Student: How can a nanobody grip a largely helical surface that mixes acidic side chains with greasy ones? The target is a DUF1127 domain-containing protein from Roseobacteraceae.

Target sequence: MAHIAHTAPTGFAPVALVRGLIADAQDYMARRKEYNRVMQELMSLNDRELNDVGLSRSDFHAIAVETAAQL

Starting nanobody, numbered sequentially rather than by antibody convention: QVQLQESGGGVVGPGGSLRLACAFSGRTSSIRAVAWFRQTPGEERDFVAAILIRFNGTSYGDFVEGRFTITRDNAKNTVNLQMNFLKPEDTADYYCAASGRESEDESTLYWGQGTQVTVSS

Backbone model:
């Protein structure tokens, strides 16, 4: 029966697996890019500017990680 | 050159919520970072939260413990502070501050007038 041959779905397991890995890699790269952008902005602020808004250089990594995680 | 105006303060019961806003006017393209501070009578200002304007990075004071969220609204030139699960010890005058960069070596700190938050027990 040609209809029973519907057991060969269009979504091949190898294709779906590769797409999942690509999406994971793209998510990782997007978070890395956001981390770097935030870190670069923080590093561009001088000590007075940081002090004025209550930021410390010891906080930079945590700020950048958290921001990238919420992407 | 930049003016800040806070709003959204008021009186609320314990466990309540308030949303503060800090509206910018003037030369707002120079602003790189905005922070909220709070002050109780006889004490120095405490850091509450900060946000980077260009890349949405945030930082919070330890006492916030996940209860507050700082966000920016590009369309309205505002920075907001959503305050949830408010406690009597959150009672204070809340001020926003903005760091505006005039050049690589020059920046100016701007302050708002403050908005009172009272959490009555």
């Amino acid at each position: 029966m040609a209809h029973i041959a519907h057991t060969a779905p269009t979504g091949f397991a190898p294709v779906a697996l590769v797409r999942g890995l690509i999406a994971d890699a793209q998510d990782y790269m997007a978070r890395r890019k956001e981390y770097n952008r935030v870190m670069q902005e923080l590093m561009s602020l001088n000590d007075r500017e940081l002090n004025d808004v209550g930021l410390s250089r010891s906080d930079f990594h945590a700020i950048a990680v958290e921001t990238a995680a919420q992407l | 050159q930049v003016q800040l105006q806070e709003s959204g303060g008021g009186v609320v019961g314990p466990g309540g919520s308030l949303r503060l806003a800090c509206a910018f006017s003037g030369r707002t393209s120079s602003i790189r970072a905005v922070a909220w501070f709070r002050q109780t009578p006889g004490e120095e200002r405490d850091f509450v939260a900060a946000i980077l304007i260009r890349f949405n990075g945030t930082s919070y004071g330890d006492f916030v413990e996940g209860r507050f969220t700082i966000t920016r609204d590009n369309a309205k030139n505002t920075v907001n502070l959503q305050m949830n699960f408010l406690k009597p010890e959150d009672t204070a005058d809340y001020y926003c501050a903005a760091s505006g960069r005039e050049s690589e070596d020059e920046s100016t700190l701007y302050w708002g007038q403050g908005t009172q938050v009272t959490v009555s027990s």

Tutor: It must cover nonpolar groups without stranding charges away from water. Every structure and outcome here is a computed prediction, untested by experiment. Each variant is compared with the template, the best design so far.

Student: What about proline in place of Leu52, aspartate in place of Glu104 and phenylalanine in place of Ser107? Leu52 rests on the target's Glu41 and Leu42, and Glu104 has no lasting contact. Ser107 lies against the target's Glu49, with a backbone hydrogen bond to its Arg48.

Tutor: This ranks far worse, with no reliable pose. Proline may distort CDR2, or phenylalanine may crowd CDR3.

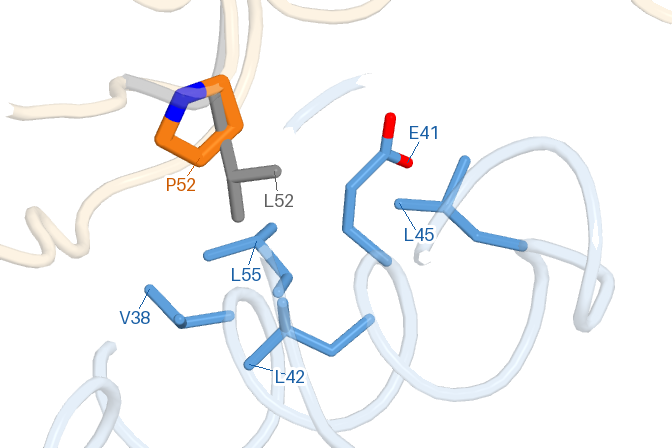
Proline at 52 (orange, old side chain gray), overlaid on the earlier pose near target Glu41 and Leu42 (blue). The close-ups each come from a single predicted structure, whose polar contacts are dashed; the discussion ignores those that don't recur across predictions.

Student: Threonine in place of Ser107, and phenylalanine in place of Leu109, which contacts the target's Asp52?

Tutor: The pair is predicted to be strongly deleterious, leaving the placement uncertain. Both add bulk, perhaps too much.

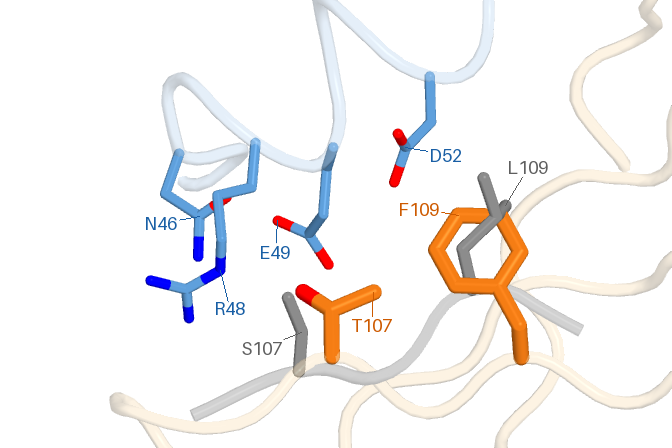
Thr107 and Phe109 near target Arg48, Glu49 and Asp52.

Student: Histidine in place of Asn56, which grazes the target's Thr67, and serine in place of Arg101, which bonds to the target's Ser44 backbone and Glu49?

Tutor: Far worse in rank, and no dependable complex emerges. Losing arginine's salt bridge is a plausible cause.

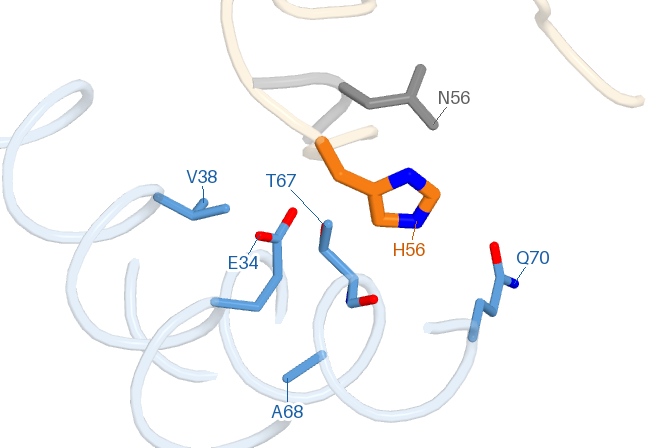
His56, overlaid on the earlier pose, near target Val38 and Thr67.

Student: Histidine in place of Gly57 and isoleucine in place of Thr58? Both originals brush the target's Ile63 and Thr67, and glycine also its Val38.

Tutor: They rank far worse, without a settled pose. Position 57 may need glycine's small size or backbone freedom.

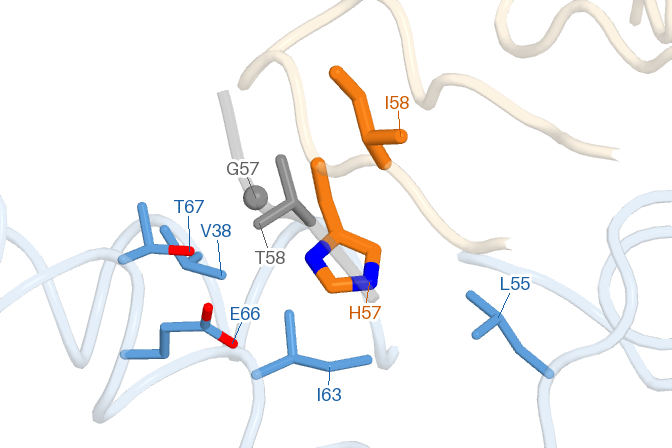
His57 and Ile58 near target Val38, Ile63 and Thr67.

Student: Aspartate in place of Ala50, which sits on the target's Leu55, with tyrosine in place of Ser107?

Tutor: The prediction is strongly deleterious, and the docking unclear. Burying a charge against leucine would be costly, though tyrosine could also clash.

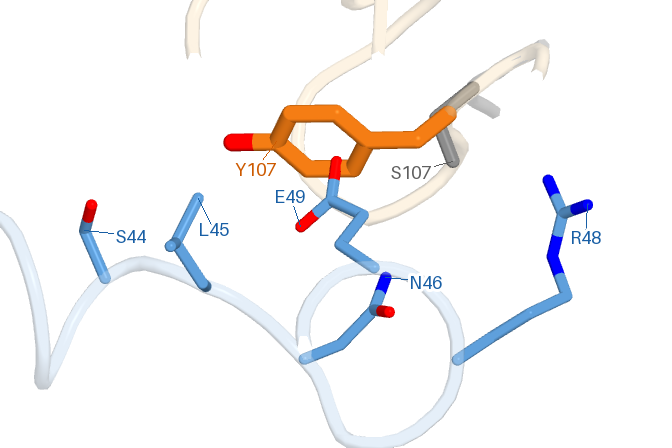
Tyr107, overlaid on the earlier pose, near target Arg48 and Glu49.

Student: Histidine in place of Ser99, which skims the target's Glu49 and Val53, with threonine in place of Ser107?

Tutor: This too ranks far worse and lacks a credible pose. Replacing Ser107 is a recurring suspect, although it never changes alone.

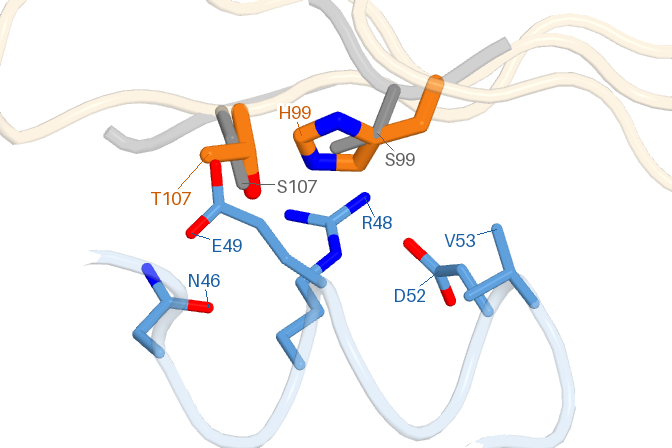
His99 and Thr107 near target Arg48, Glu49 and Val53.

Student: Leucine in place of Ser99, and alanine in place of Gly100, which makes no steady contact?

Tutor: This ranks far better and becomes the template. Leu99 packs against the target's Glu49 and Val53, probably filling space that serine leaves open. Ala100 stays off the interface but might steady the loop. Elsewhere, the binder's Arg32 gains a salt bridge to that glutamate, while Ala33 and Ala50 lose packing.

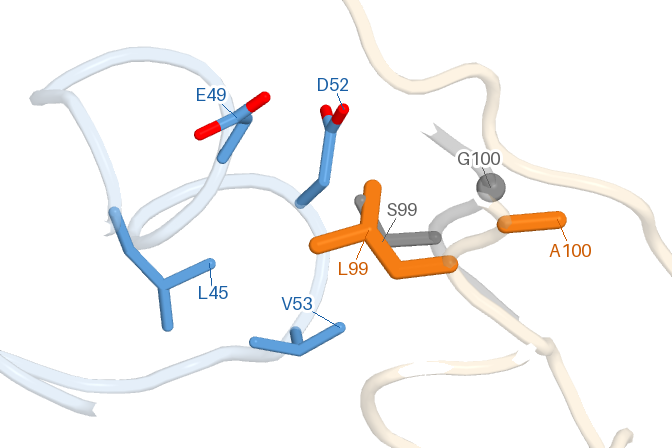
Leu99 and Ala100 near target Glu49 and Val53.

Student: Arginine in place of Leu99 and arginine in place of Ser107, both now touching the target's Glu49?

Tutor: These are predicted to be strongly deleterious, with no trustworthy pose. Despite the nearby acid, long charged chains may not fit.

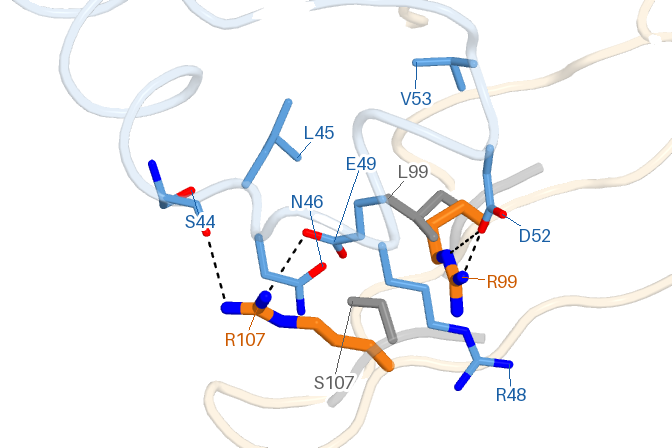
Arg99 and Arg107 near target Glu49, Asp52 and Val53.

Student: Valine in place of Ala33, now only grazing the target's Val53, and leucine in place of Glu102, which has no stable contact?

Tutor: The variant ranks better, so both carry forward. Val33 packs on the target's Val53, and the binder's Arg101 takes over the target's Ser44 and Glu49 from Arg32. Leu102 makes no steady contact, but removing an acid near an acidic target could also help.

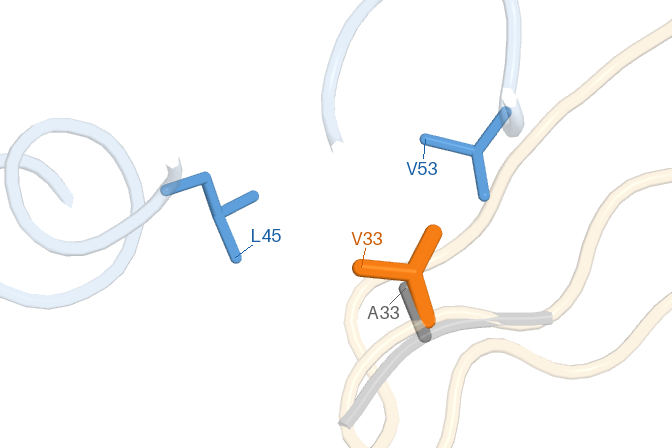
Val33 near target Leu45 and Val53.

Student: Glutamine in place of Arg32, which pairs with the target's Glu41, and leucine in place of Arg101?

Tutor: That ranks worse. Gln32 still lies on the target's Glu41 and Leu101 hardly reaches its Glu49. Both salt bridges vanish, the likely cost.

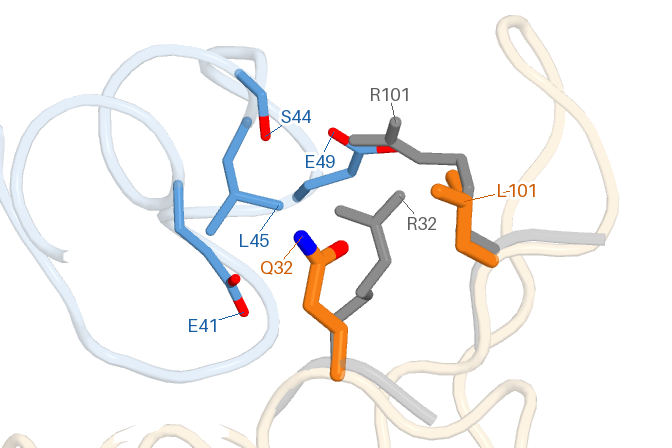
Gln32 and Leu101 near target Glu41, Ser44 and Glu49.

Student: Serine in place of Thr58 and lysine in place of Ser59? The first brushes the target's Ile63 and Thr67, while the second rests on that isoleucine.

Tutor: They are predicted to be neutral, and the template stays. Lys59 adds a salt bridge to the target's Asp59, a hydrogen bond to its Gly54 backbone and packing on its Leu55. The binder's Leu99, however, slips off the target's Val53, possibly offsetting those gains.

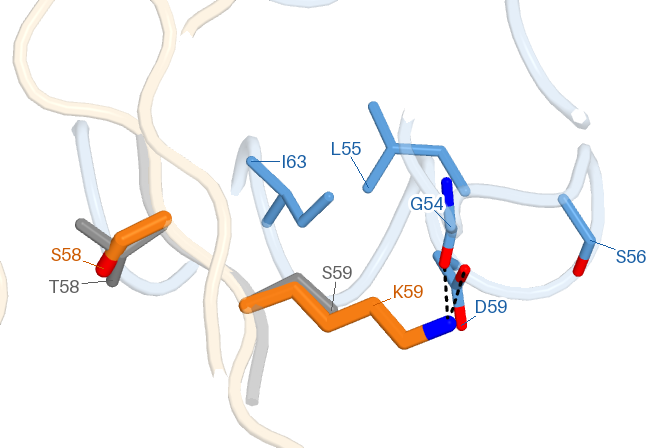
Ser58 and Lys59 near target Gly54, Leu55, Asp59 and Ile63.

Student: Valine in place of Phe55, glycine in place of Asn56 and isoleucine in place of Thr108? Phe55 covers the target's Arg37, Val38 and Glu41, Asn56 grazes its Thr67, and Thr108 has no regular partner.

Tutor: Together they are predicted to be beneficial and form the new template. Each position keeps its contacts or lack of them, while the binder's Arg32 gains a hydrogen bond to the target's Ser44. A slimmer CDR2 may seat more easily, but the contacts explain little.

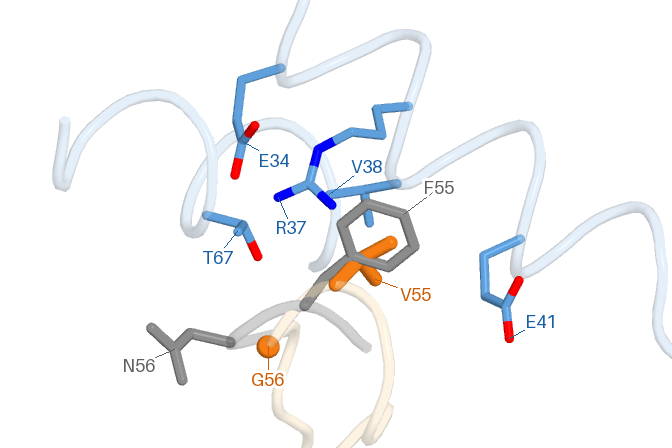
Val55 and Gly56 near target Arg37, Val38, Glu41 and Thr67.

Student: Glutamate in place of Arg32, which holds the target's Glu41 and Ser44, and phenylalanine in place of Val55?

Tutor: The pair ranks worse. Glu32 makes only glancing contact, Phe55 misses the target's Val38, and the binder's Arg54 also loses its bridge to the target's Glu41. Repulsion between the glutamates probably contributes.

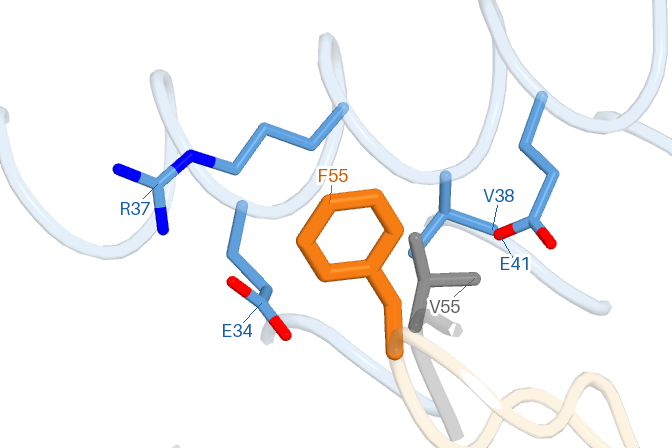
Phe55 near target Arg37, Val38 and Glu41.

Student: Tyrosine in place of Arg32, threonine in place of Val55, and threonine in place of Leu109, still on the target's Asp52?

Tutor: These are predicted to be deleterious. Tyr32, Thr55 and Thr109 hydrogen-bond to the target's Glu49, Glu41 and Asp52 respectively. Neutral bonds apparently cannot make up for the lost arginine charge and nonpolar surface.

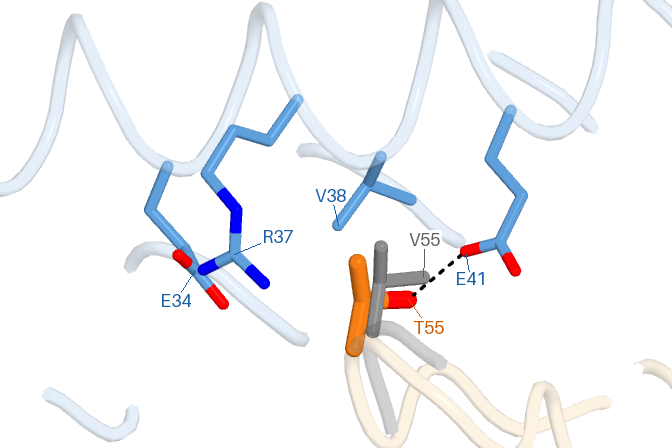
Thr55 near target Arg37, Val38 and Glu41.

Student: Glutamate in place of Val55, beside the target's Glu41, and tyrosine in place of Leu99, on its Glu49 and Val53?

Tutor: This ranks far worse, with no convincing pose. Like charges may repel at 55, and the ring may overfill 99.

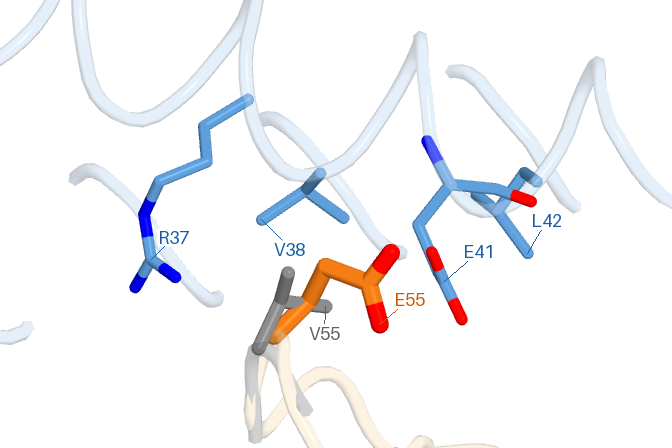
Glu55, overlaid on the earlier pose, near target Arg37 and Glu41.

Student: Leucine in place of Gly57, still brushing the target's Ile63 and Thr67, and valine in place of Leu99?

Tutor: The result is predicted to be strongly deleterious, and the pose is unresolved. Position 57 may again lack room, or valine may be too short at 99.

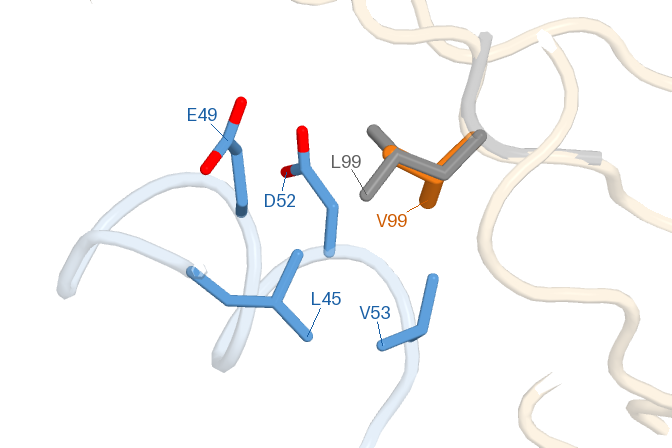
Val99, overlaid on the earlier pose, near target Glu49 and Val53.

Student: Phenylalanine in place of Val55 and serine in place of Leu99, restoring the starting residues at those packing sites?

Tutor: It ranks worse. Phe55 keeps valine's partners, but Ser99 scarcely reaches the target's Glu49 and Val53, suggesting that leucine's packing matters.

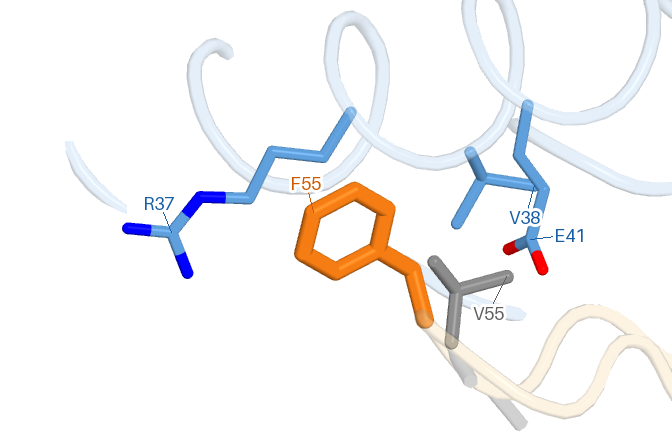
Phe55 near target Arg37, Val38 and Glu41.

Student: Which design is best overall?

Tutor: The template carrying Val33, Val55, Gly56, Leu99, Ala100, Leu102 and Ile108. It ranks far better than the start, with a confidently predicted interface.

Final sequence: QVQLQESGGGVVGPGGSLRLACAFSGRTSSIRVVAWFRQTPGEERDFVAAILIRVGGTSYGDFVEGRFTITRDNAKNTVNLQMNFLKPEDTADYYCAALARLSEDESILYWGQGTQVTVSS

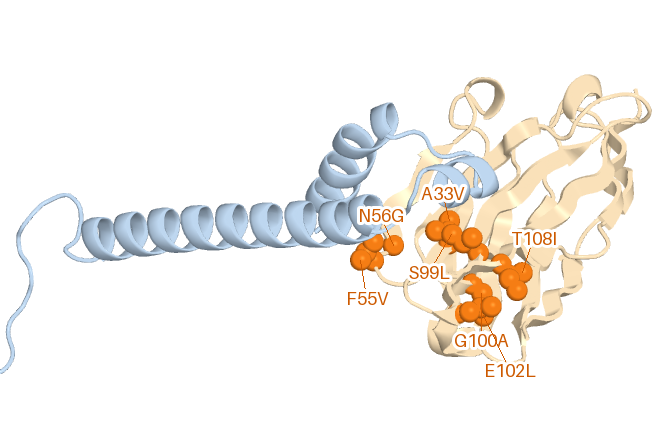
The final complex, target pale blue and binder pale orange, with changed side chains as orange spheres.

Student: What does this target want from a binder?

Tutor: The predictions favor nonpolar packing flanked by positive charge. The binder's Val33, Ala35, Phe37, Phe47 and Leu99 surround the target's Val53. Its Leu52 meets the target's Leu42, and its compact Val55 the target's Val38. Arginines at 32 and 54 pair with the target's Glu41, and another at 101 with its Glu49. The small Ser107 hydrogen-bonds to the target's Arg48 and Glu49, while Leu109 rests on its Asp52.

Because the mutations come in groups, single-position advice is inference. Still, the predictions favor keeping Arg32, Arg101 and Leu99, and avoiding acids at binder positions 32, 50 and 55, proline at 52, and added bulk at 57 and 107.